Interviewer: The target is an HNHc domain containing protein from an uncultured Caudovirales phage: MKRSTIRRTIKHKDPVTPGVRELVLKRDRGCIASRIGMPGLCGSQFGPSPYPTLEIDHVNNAGLGKRGPSTQENLVTLCGLHHRMKTEQGRIWRPKINDYLSELYSES

The starting nanobody, numbered sequentially along its chain, is: EVKLVESGGGLVQPGGSLRLSCAASGSINRFLPIGWYRQTPGKQRDLVADISKIGWAYYGDSVKGRFTISRDNTKNTVYLQMNSLKPEDTAVYYCYGYDKYGTEYWGQGTQVTVSS

Computed backbone of the complex, before any changes:
Amino acid sequence: MKRSTIRRTIKHKDPVTPGVRELVLKRDRGCIASRIGMPGLCGSQFGPSPYPTLEIDHVNNAGLGKRGPSTQENLVTLCGLHHRMKTEQGRIWRPKINDYLSELYSES
Amino acid sequence: EVKLVESGGGLVQPGGSLRLSCAASGSINRFLPIGWYRQTPGKQRDLVADISKIGWAYYGDSVKGRFTISRDNTKNTVYLQMNSLKPEDTAVYYCYGYDKYGTEYWGQGTQVTVSS
Repeated sequence: MKRSTIRRTIKHKDPVTPGVRELVLKRDRGCIASRIGMPGLCGSQFGPSPYPTLEIDHVNNAGLGKRGPSTQENLVTLCGLHHRMKTEQGRIWRPKINDYLSELYSES
Repeated sequence: EVKLVESGGGLVQPGGSLRLSCAASGSINRFLPIGWYRQTPGKQRDLVADISKIGWAYYGDSVKGRFTISRDNTKNTVYLQMNSLKPEDTAVYYCYGYDKYGTEYWGQGTQVTVSS
């Protein structure tokens, strides 16, 4: 009888693991906004800055307000300013981010 | 198993130029980034430059404007053109690649020495 019968050890959330985070940051080497044609200088949630903050964005949602999987194929690095822009204008930018990712992981 | 082999290192005077090559034994398209780190004795390896599969280049602050990275997918080779070399650029330069599984690939290194 070794069972810890309390099964609350894991909430089945999908966090970005440290390994996946490191891979995505090394892959992107900063905010990818300019690579997909997002306008404006990089910055933070407070505006343009020579010292932009960097955030990991879940590109696609799973529906009903849920974020998509925390895998490298659904994650990109955006500065705080451009992350907000993507959130507010997702219909414009999500397809372009997905094109960027698709080309990185294509077999050709 | 892909192997990375550097060439082109040597001794050069300040202000001079060198071109490093990194030849892969397989397709360099397997790497999310491929490029160079450098190391001086007693210090950590520093990122010099890398380039993504789709051609986006990144440079360390100390080499921006002086170094250019490029890739040739048909030859499975990555190049580092180093111009306006300074004594501070003296180091062993390592080719590296990083694949989607998190595996790092490293060459054996090539010495670059910038001295009058």

Designer: The structures are computed, and every effect on binding comes from a calculation on the interface rather than an experiment.

Interviewer: What does Y96T/Y98K do in CDR3?

Designer: The calculation strongly disfavors it. In the parent, Y96 hydrogen-bonds to target R29, and Y98 rests against target L23 and K26. The variant has no reliable pose. Threonine may be too short to reach, and lysine adds positive charge to an already basic area, but either swap could be responsible.

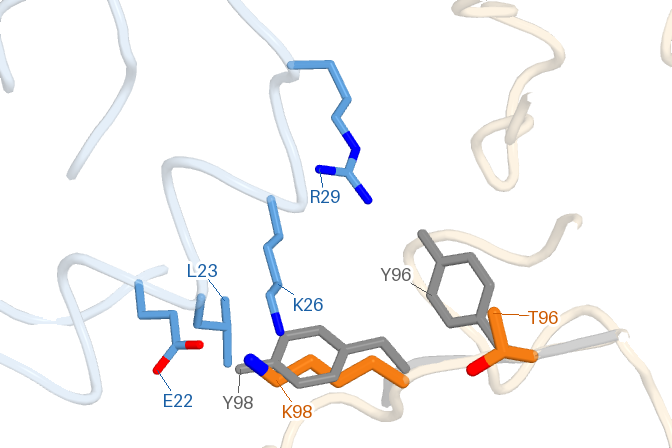
Y96T/Y98K is laid onto the parent's pose near target L23, K26 and R29, with old side chains gray, new ones orange and target residues blue. These views use one predicted model apiece and draw its polar contacts as dashes; only those that persist from model to model count as bonds in the text.

Interviewer: And Y98F alone?

Designer: Predicted affinity holds steady, so the parent stays. F98 keeps the packing against target L23 and K26 and adds R27. Elsewhere, binder K53 gains a hydrogen bond to target S106, and binder Y96 one to target K26. The hydroxyl at 98 seems dispensable.

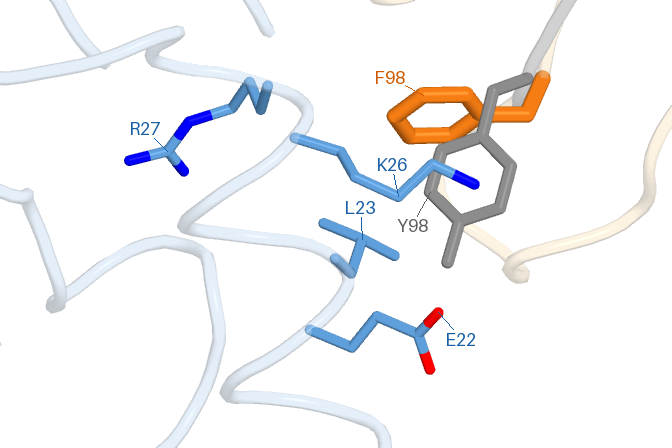
Y98F is shown with target L23, K26 and R27.

Interviewer: What about I54Y in CDR2 with G102D in CDR3?

Designer: That variant is expected to be a weaker binder. Originally I54 sits against a target helix at Y100, E103 and L104, while G102 only grazes target L23. Now the nanobody binds in a different pose: Y54 meets target L81 and R84 and makes a backbone hydrogen bond to E88, and D102 forms a salt bridge with target R91. One or both swaps may fit the original site poorly.

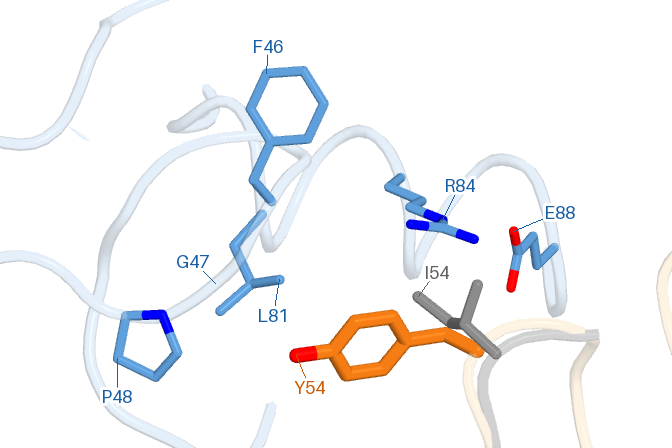
I54Y is shown near target L81, R84 and E88, with the old binder laid onto the new pose.

Interviewer: How does P33N fare in CDR1?

Designer: Predicted affinity rises, and this becomes the parent. The proline hardly reaches target K26, whereas N33 lies against target R27 and hydrogen-bonds to its backbone. Asparagine has a hydrogen-bond donor that proline lacks, which plausibly outweighs binder L32 losing contact with target L23.

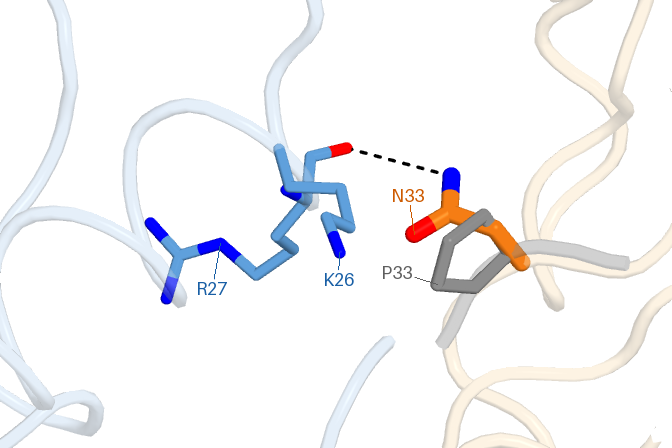
P33N is shown beside target K26 and R27.

Interviewer: What happens with I54V?

Designer: It is predicted to be harmless, with no gain to carry forward. The shorter valine gives up target Y100 but still touches E103 and L104, suggesting that the lost contact matters little.

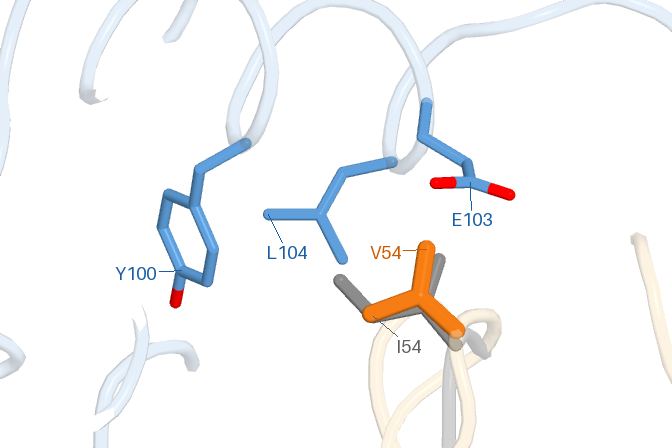
I54V is shown with target Y100, E103 and L104.

Interviewer: And D50L, in CDR2?

Designer: Predicted affinity falls sharply. D50 lies against target R29 and forms a salt bridge with it. With leucine, the model finds no dependable pose. A nonpolar side chain cannot balance the arginine's charge, so I infer that this pairing anchors the interface.

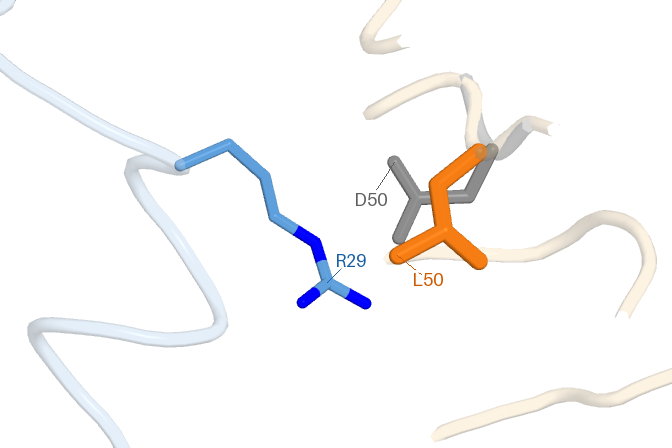
D50L is laid onto the parent's pose beside target R29.

Interviewer: What about D50N together with L32I in CDR1?

Designer: The pair is predicted to be very harmful. The parent has L32 against target R27 and Y105, plus the D50 salt bridge, but the variant cannot be placed with confidence. Asparagine keeps aspartate's shape without its charge, which fits a need for an acid here, although isoleucine's different branching could also contribute.

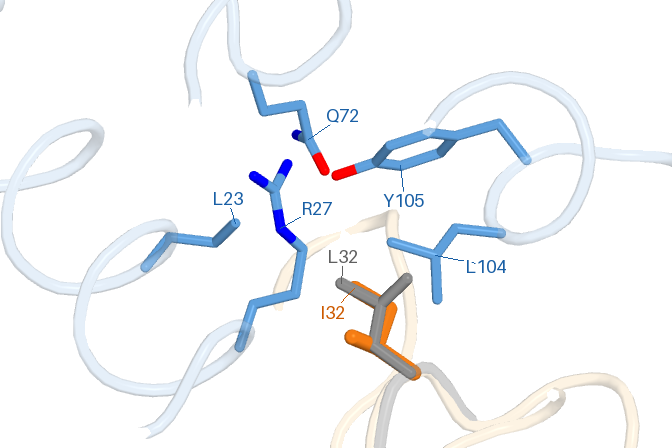
L32I is laid onto the parent's pose near target R27 and Y105.

Interviewer: How does Y98H compare with the parent?

Designer: The calculation rates them about equally, so the tyrosine stays. Histidine keeps the contact with target K26 and loses L23, while binder N33 picks up a hydrogen bond to the backbone of target K26. A smaller, more polar ring apparently serves.

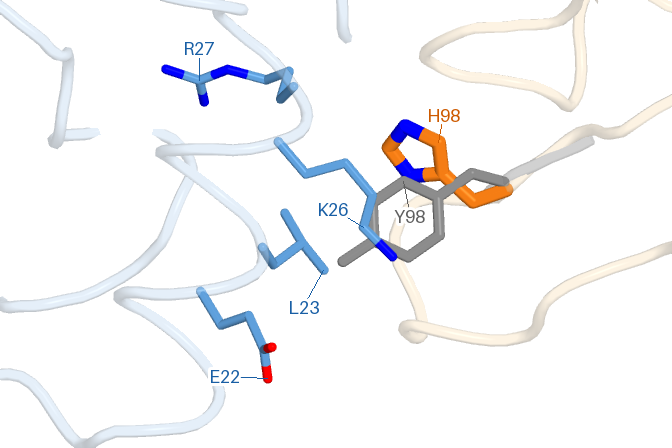
Y98H is shown with target L23, K26 and R27.

Interviewer: And I54T?

Designer: Predicted affinity is essentially unchanged, and the swap is left behind. Like valine, threonine touches target E103 and L104 but no longer Y100. A compact, branched side chain seems sufficient, even with a hydroxyl.

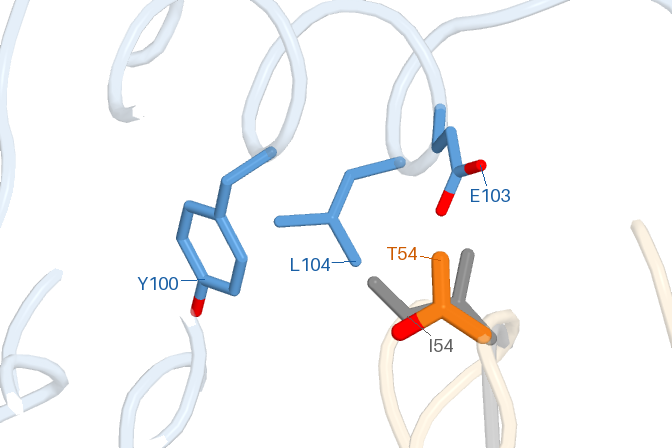
I54T is shown with target Y100, E103 and L104.

Interviewer: What does W56E do in CDR2?

Designer: It is expected to be a much weaker binder. The tryptophan lies against target R35. Glutamate keeps that contact and adds a salt bridge, while binder K100 loses its packing against target Y105. A broad ring may suit this arginine better than an acid, which must shed water to pair with it.

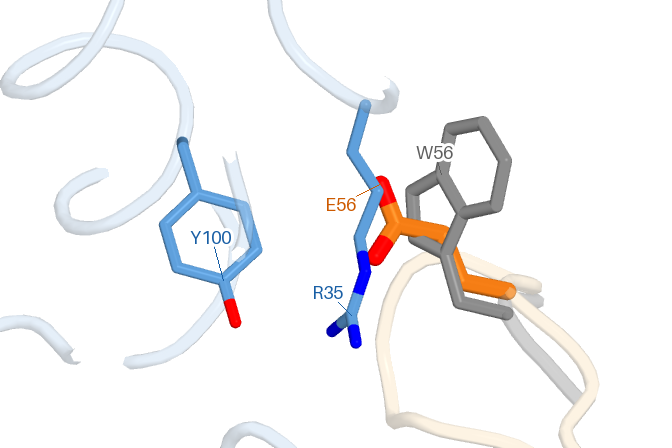
W56E is shown with target R35 and Y100.

Interviewer: What about D50L/G102W?

Designer: This is heavily disfavored by the calculation. It replaces the salt-bridge partner of target R29 and puts a large ring where glycine just brushes target L23. No trustworthy pose emerges. D50L does that alone, so we learn little about the tryptophan.

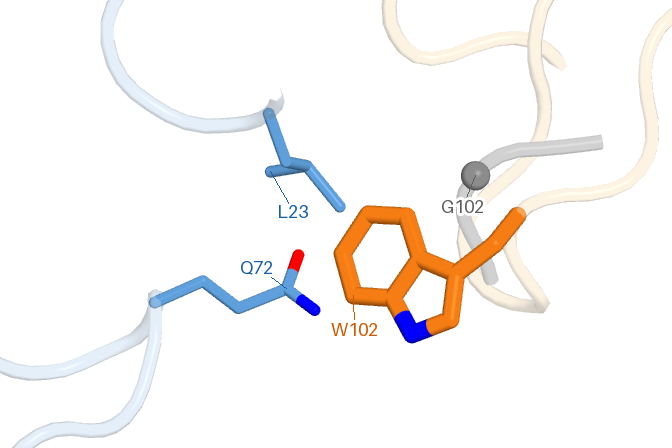
G102W is laid onto the parent's pose near target L23 and Q72.

Interviewer: And Y96F/Y98W?

Designer: Together they are predicted to be harmless, though no improvement, so the parent stands. Its Y96 hydrogen-bonds to target K26, whereas F96, lacking the hydroxyl, makes no lasting contact. W98 retains target L23 and K26 and extends to R27, and framework L47 loses touch with target R29. The larger ring might offset those losses, or they may simply be minor.

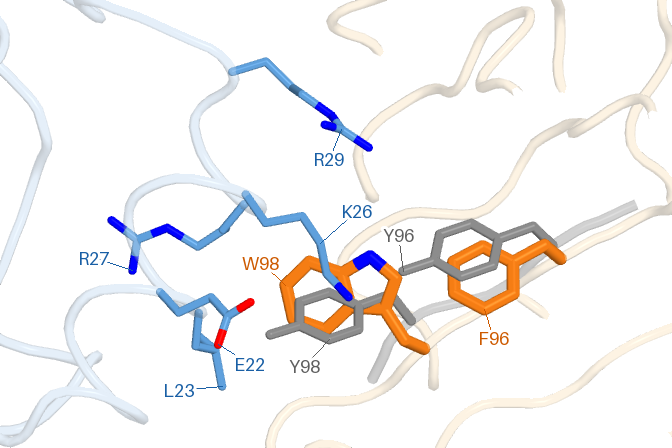
Y96F/Y98W is shown with target L23, K26, R27 and R29.

Interviewer: How does W56F/Y98F fare?

Designer: The calculation favors it, and both swaps join N33 in the new parent. F56 keeps tryptophan's contact with target R35 and adds target Y100. F98 stays against target K26 and trades L23 for R27. Y98F makes little difference on the starting design, which hints at F56, but W56F never appears alone, so the credit goes to the pair.

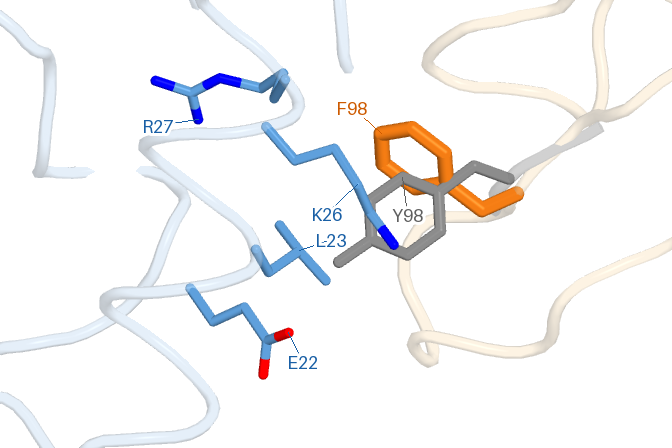
Y98F is shown near target L23, K26 and R27.

Interviewer: From that parent, what does F56I/F98Y do?

Designer: Predicted affinity falls a long way. I56 touches target R35 and Y100, as phenylalanine does. Y98 keeps target K26 but loses R27, and binder N33 also stops packing against R27. Tyrosine is tolerated at 98 in earlier parents, so I suspect the missing ring at 56, though the swaps aren't separated.

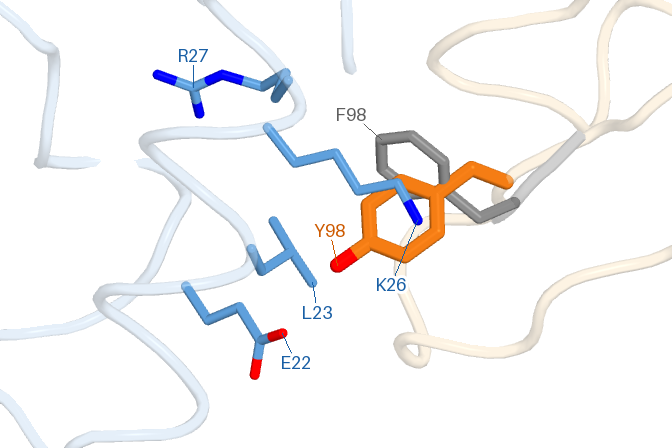
F98Y is shown near target K26 and R27.

Interviewer: What about S52Y, in CDR2?

Designer: It is predicted to be very harmful. Serine makes only glancing contact with target L104. Tyrosine presses against target R27, R35 and L104, and hydrogen-bonds to R35 and the backbones of R27 and D28. Binder F98 also gains target L23. However, binder K53 and I54 lose their packing against target L104, and F56 loses target Y100. The bulky ring probably wedges its neighbors away from that helix.

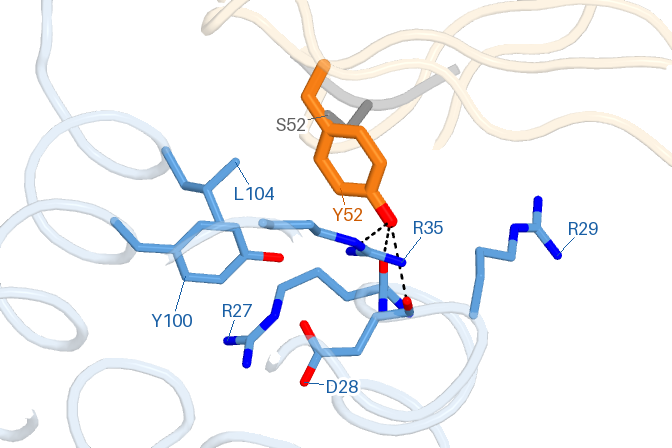
S52Y is shown among target R27, D28, R35, Y100 and L104.

Interviewer: And L32V with K100R in CDR3?

Designer: We expect a weaker binder. V32 keeps leucine's contacts with target R27 and Y105. R100 keeps lysine's backbone hydrogen bond to target Q72 and its packing against Y105, adding a salt bridge to E73 and a hydrogen bond to the Y105 backbone. Binder F98 gains target L23, while F56 loses target Y100. These contacts don't clearly explain the decline or single out either swap.

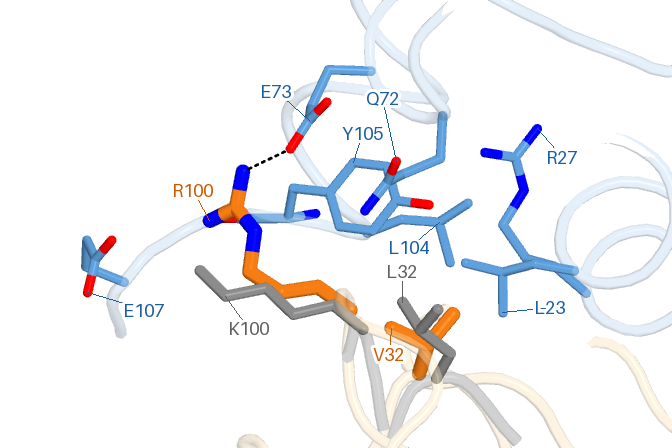
L32V/K100R is shown with target R27, Q72, E73 and Y105.

Interviewer: What happens with F56L/Y58E in CDR2?

Designer: The calculation strongly disfavors it. L56 still touches target R35 and Y100. E58 keeps tyrosine's contact with target R29 and also reaches R35, forming a salt bridge. Both swaps remove a ring from beside an arginine, and flat rings can pair well with arginine's flat, charged end. That may be the cost, but I can't divide it between them.

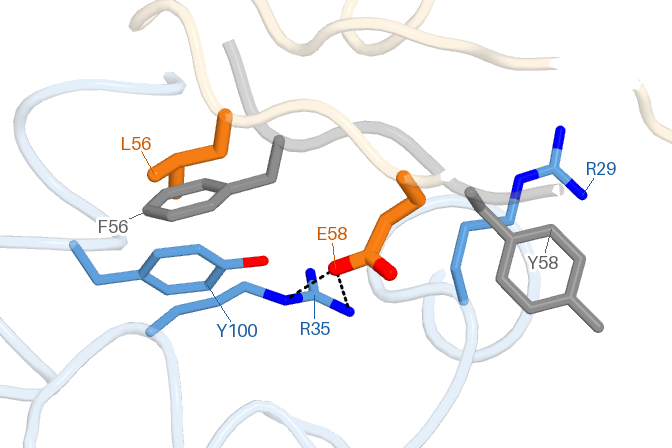
F56L/Y58E is shown with target R29, R35 and Y100.

Interviewer: And Y58W with E104N in CDR3?

Designer: Predicted affinity barely moves, so the parent stays. W58 rests against target R29 as tyrosine does. Binder E104 has a salt bridge to target K26, which the neutral N104 scarcely reaches. Either that bridge is dispensable or the larger ring compensates.

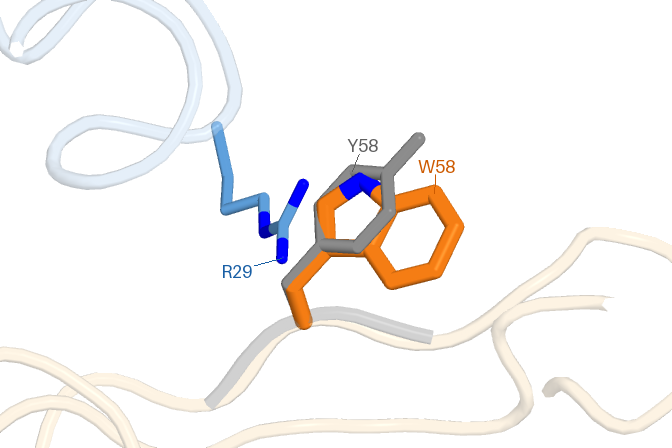
Y58W is shown beside target R29.

Interviewer: Which design comes out best overall?

Designer: The one carrying P33N/W56F/Y98F. It has a confidently modelled interface and is expected to be a much stronger binder than the start. Its sequence is: EVKLVESGGGLVQPGGSLRLSCAASGSINRFLNIGWYRQTPGKQRDLVADISKIGFAYYGDSVKGRFTISRDNTKNTVYLQMNSLKPEDTAVYYCYGFDKYGTEYWGQGTQVTVSS

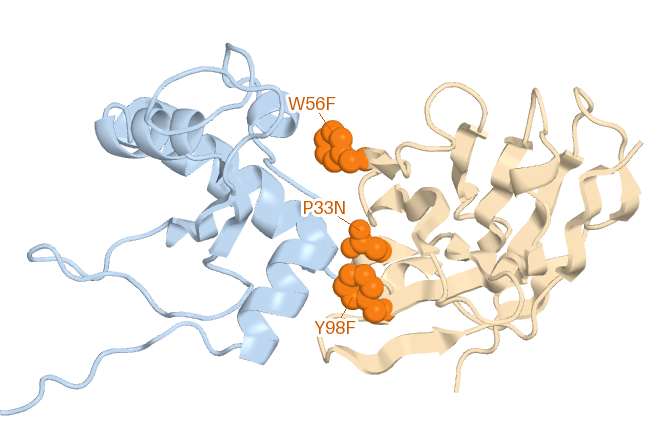
The final complex is shown with the target pale blue, the binder pale orange and the side chains changed by P33N/W56F/Y98F as orange spheres.

Interviewer: What does this target want from a binder?

Designer: The predictions favor an acid at binder position 50 facing target R29, with binder Y37, L47 and an aromatic residue at 58 around that arginine. They favor asparagine at 33 to reach the backbone of target R27, and a ring at 56 against target R35, with phenylalanine there in the best design. Position 98, beside target K26, accepts several kinds of ring.

Along target Y100 to S106, the predictions favor keeping binder 52 small and 54 compact and branched, so that binder K53 and I54 can rest against target L104. Binder L32 and K100, both against target Y105, are best left as they are on this evidence.

The things to avoid are neutralizing 50, crowding 52 and removing the ring at 56. Although this surface is rich in arginine, the variants that trade a ring for a salt bridge to target R35 are predicted to bind far more weakly.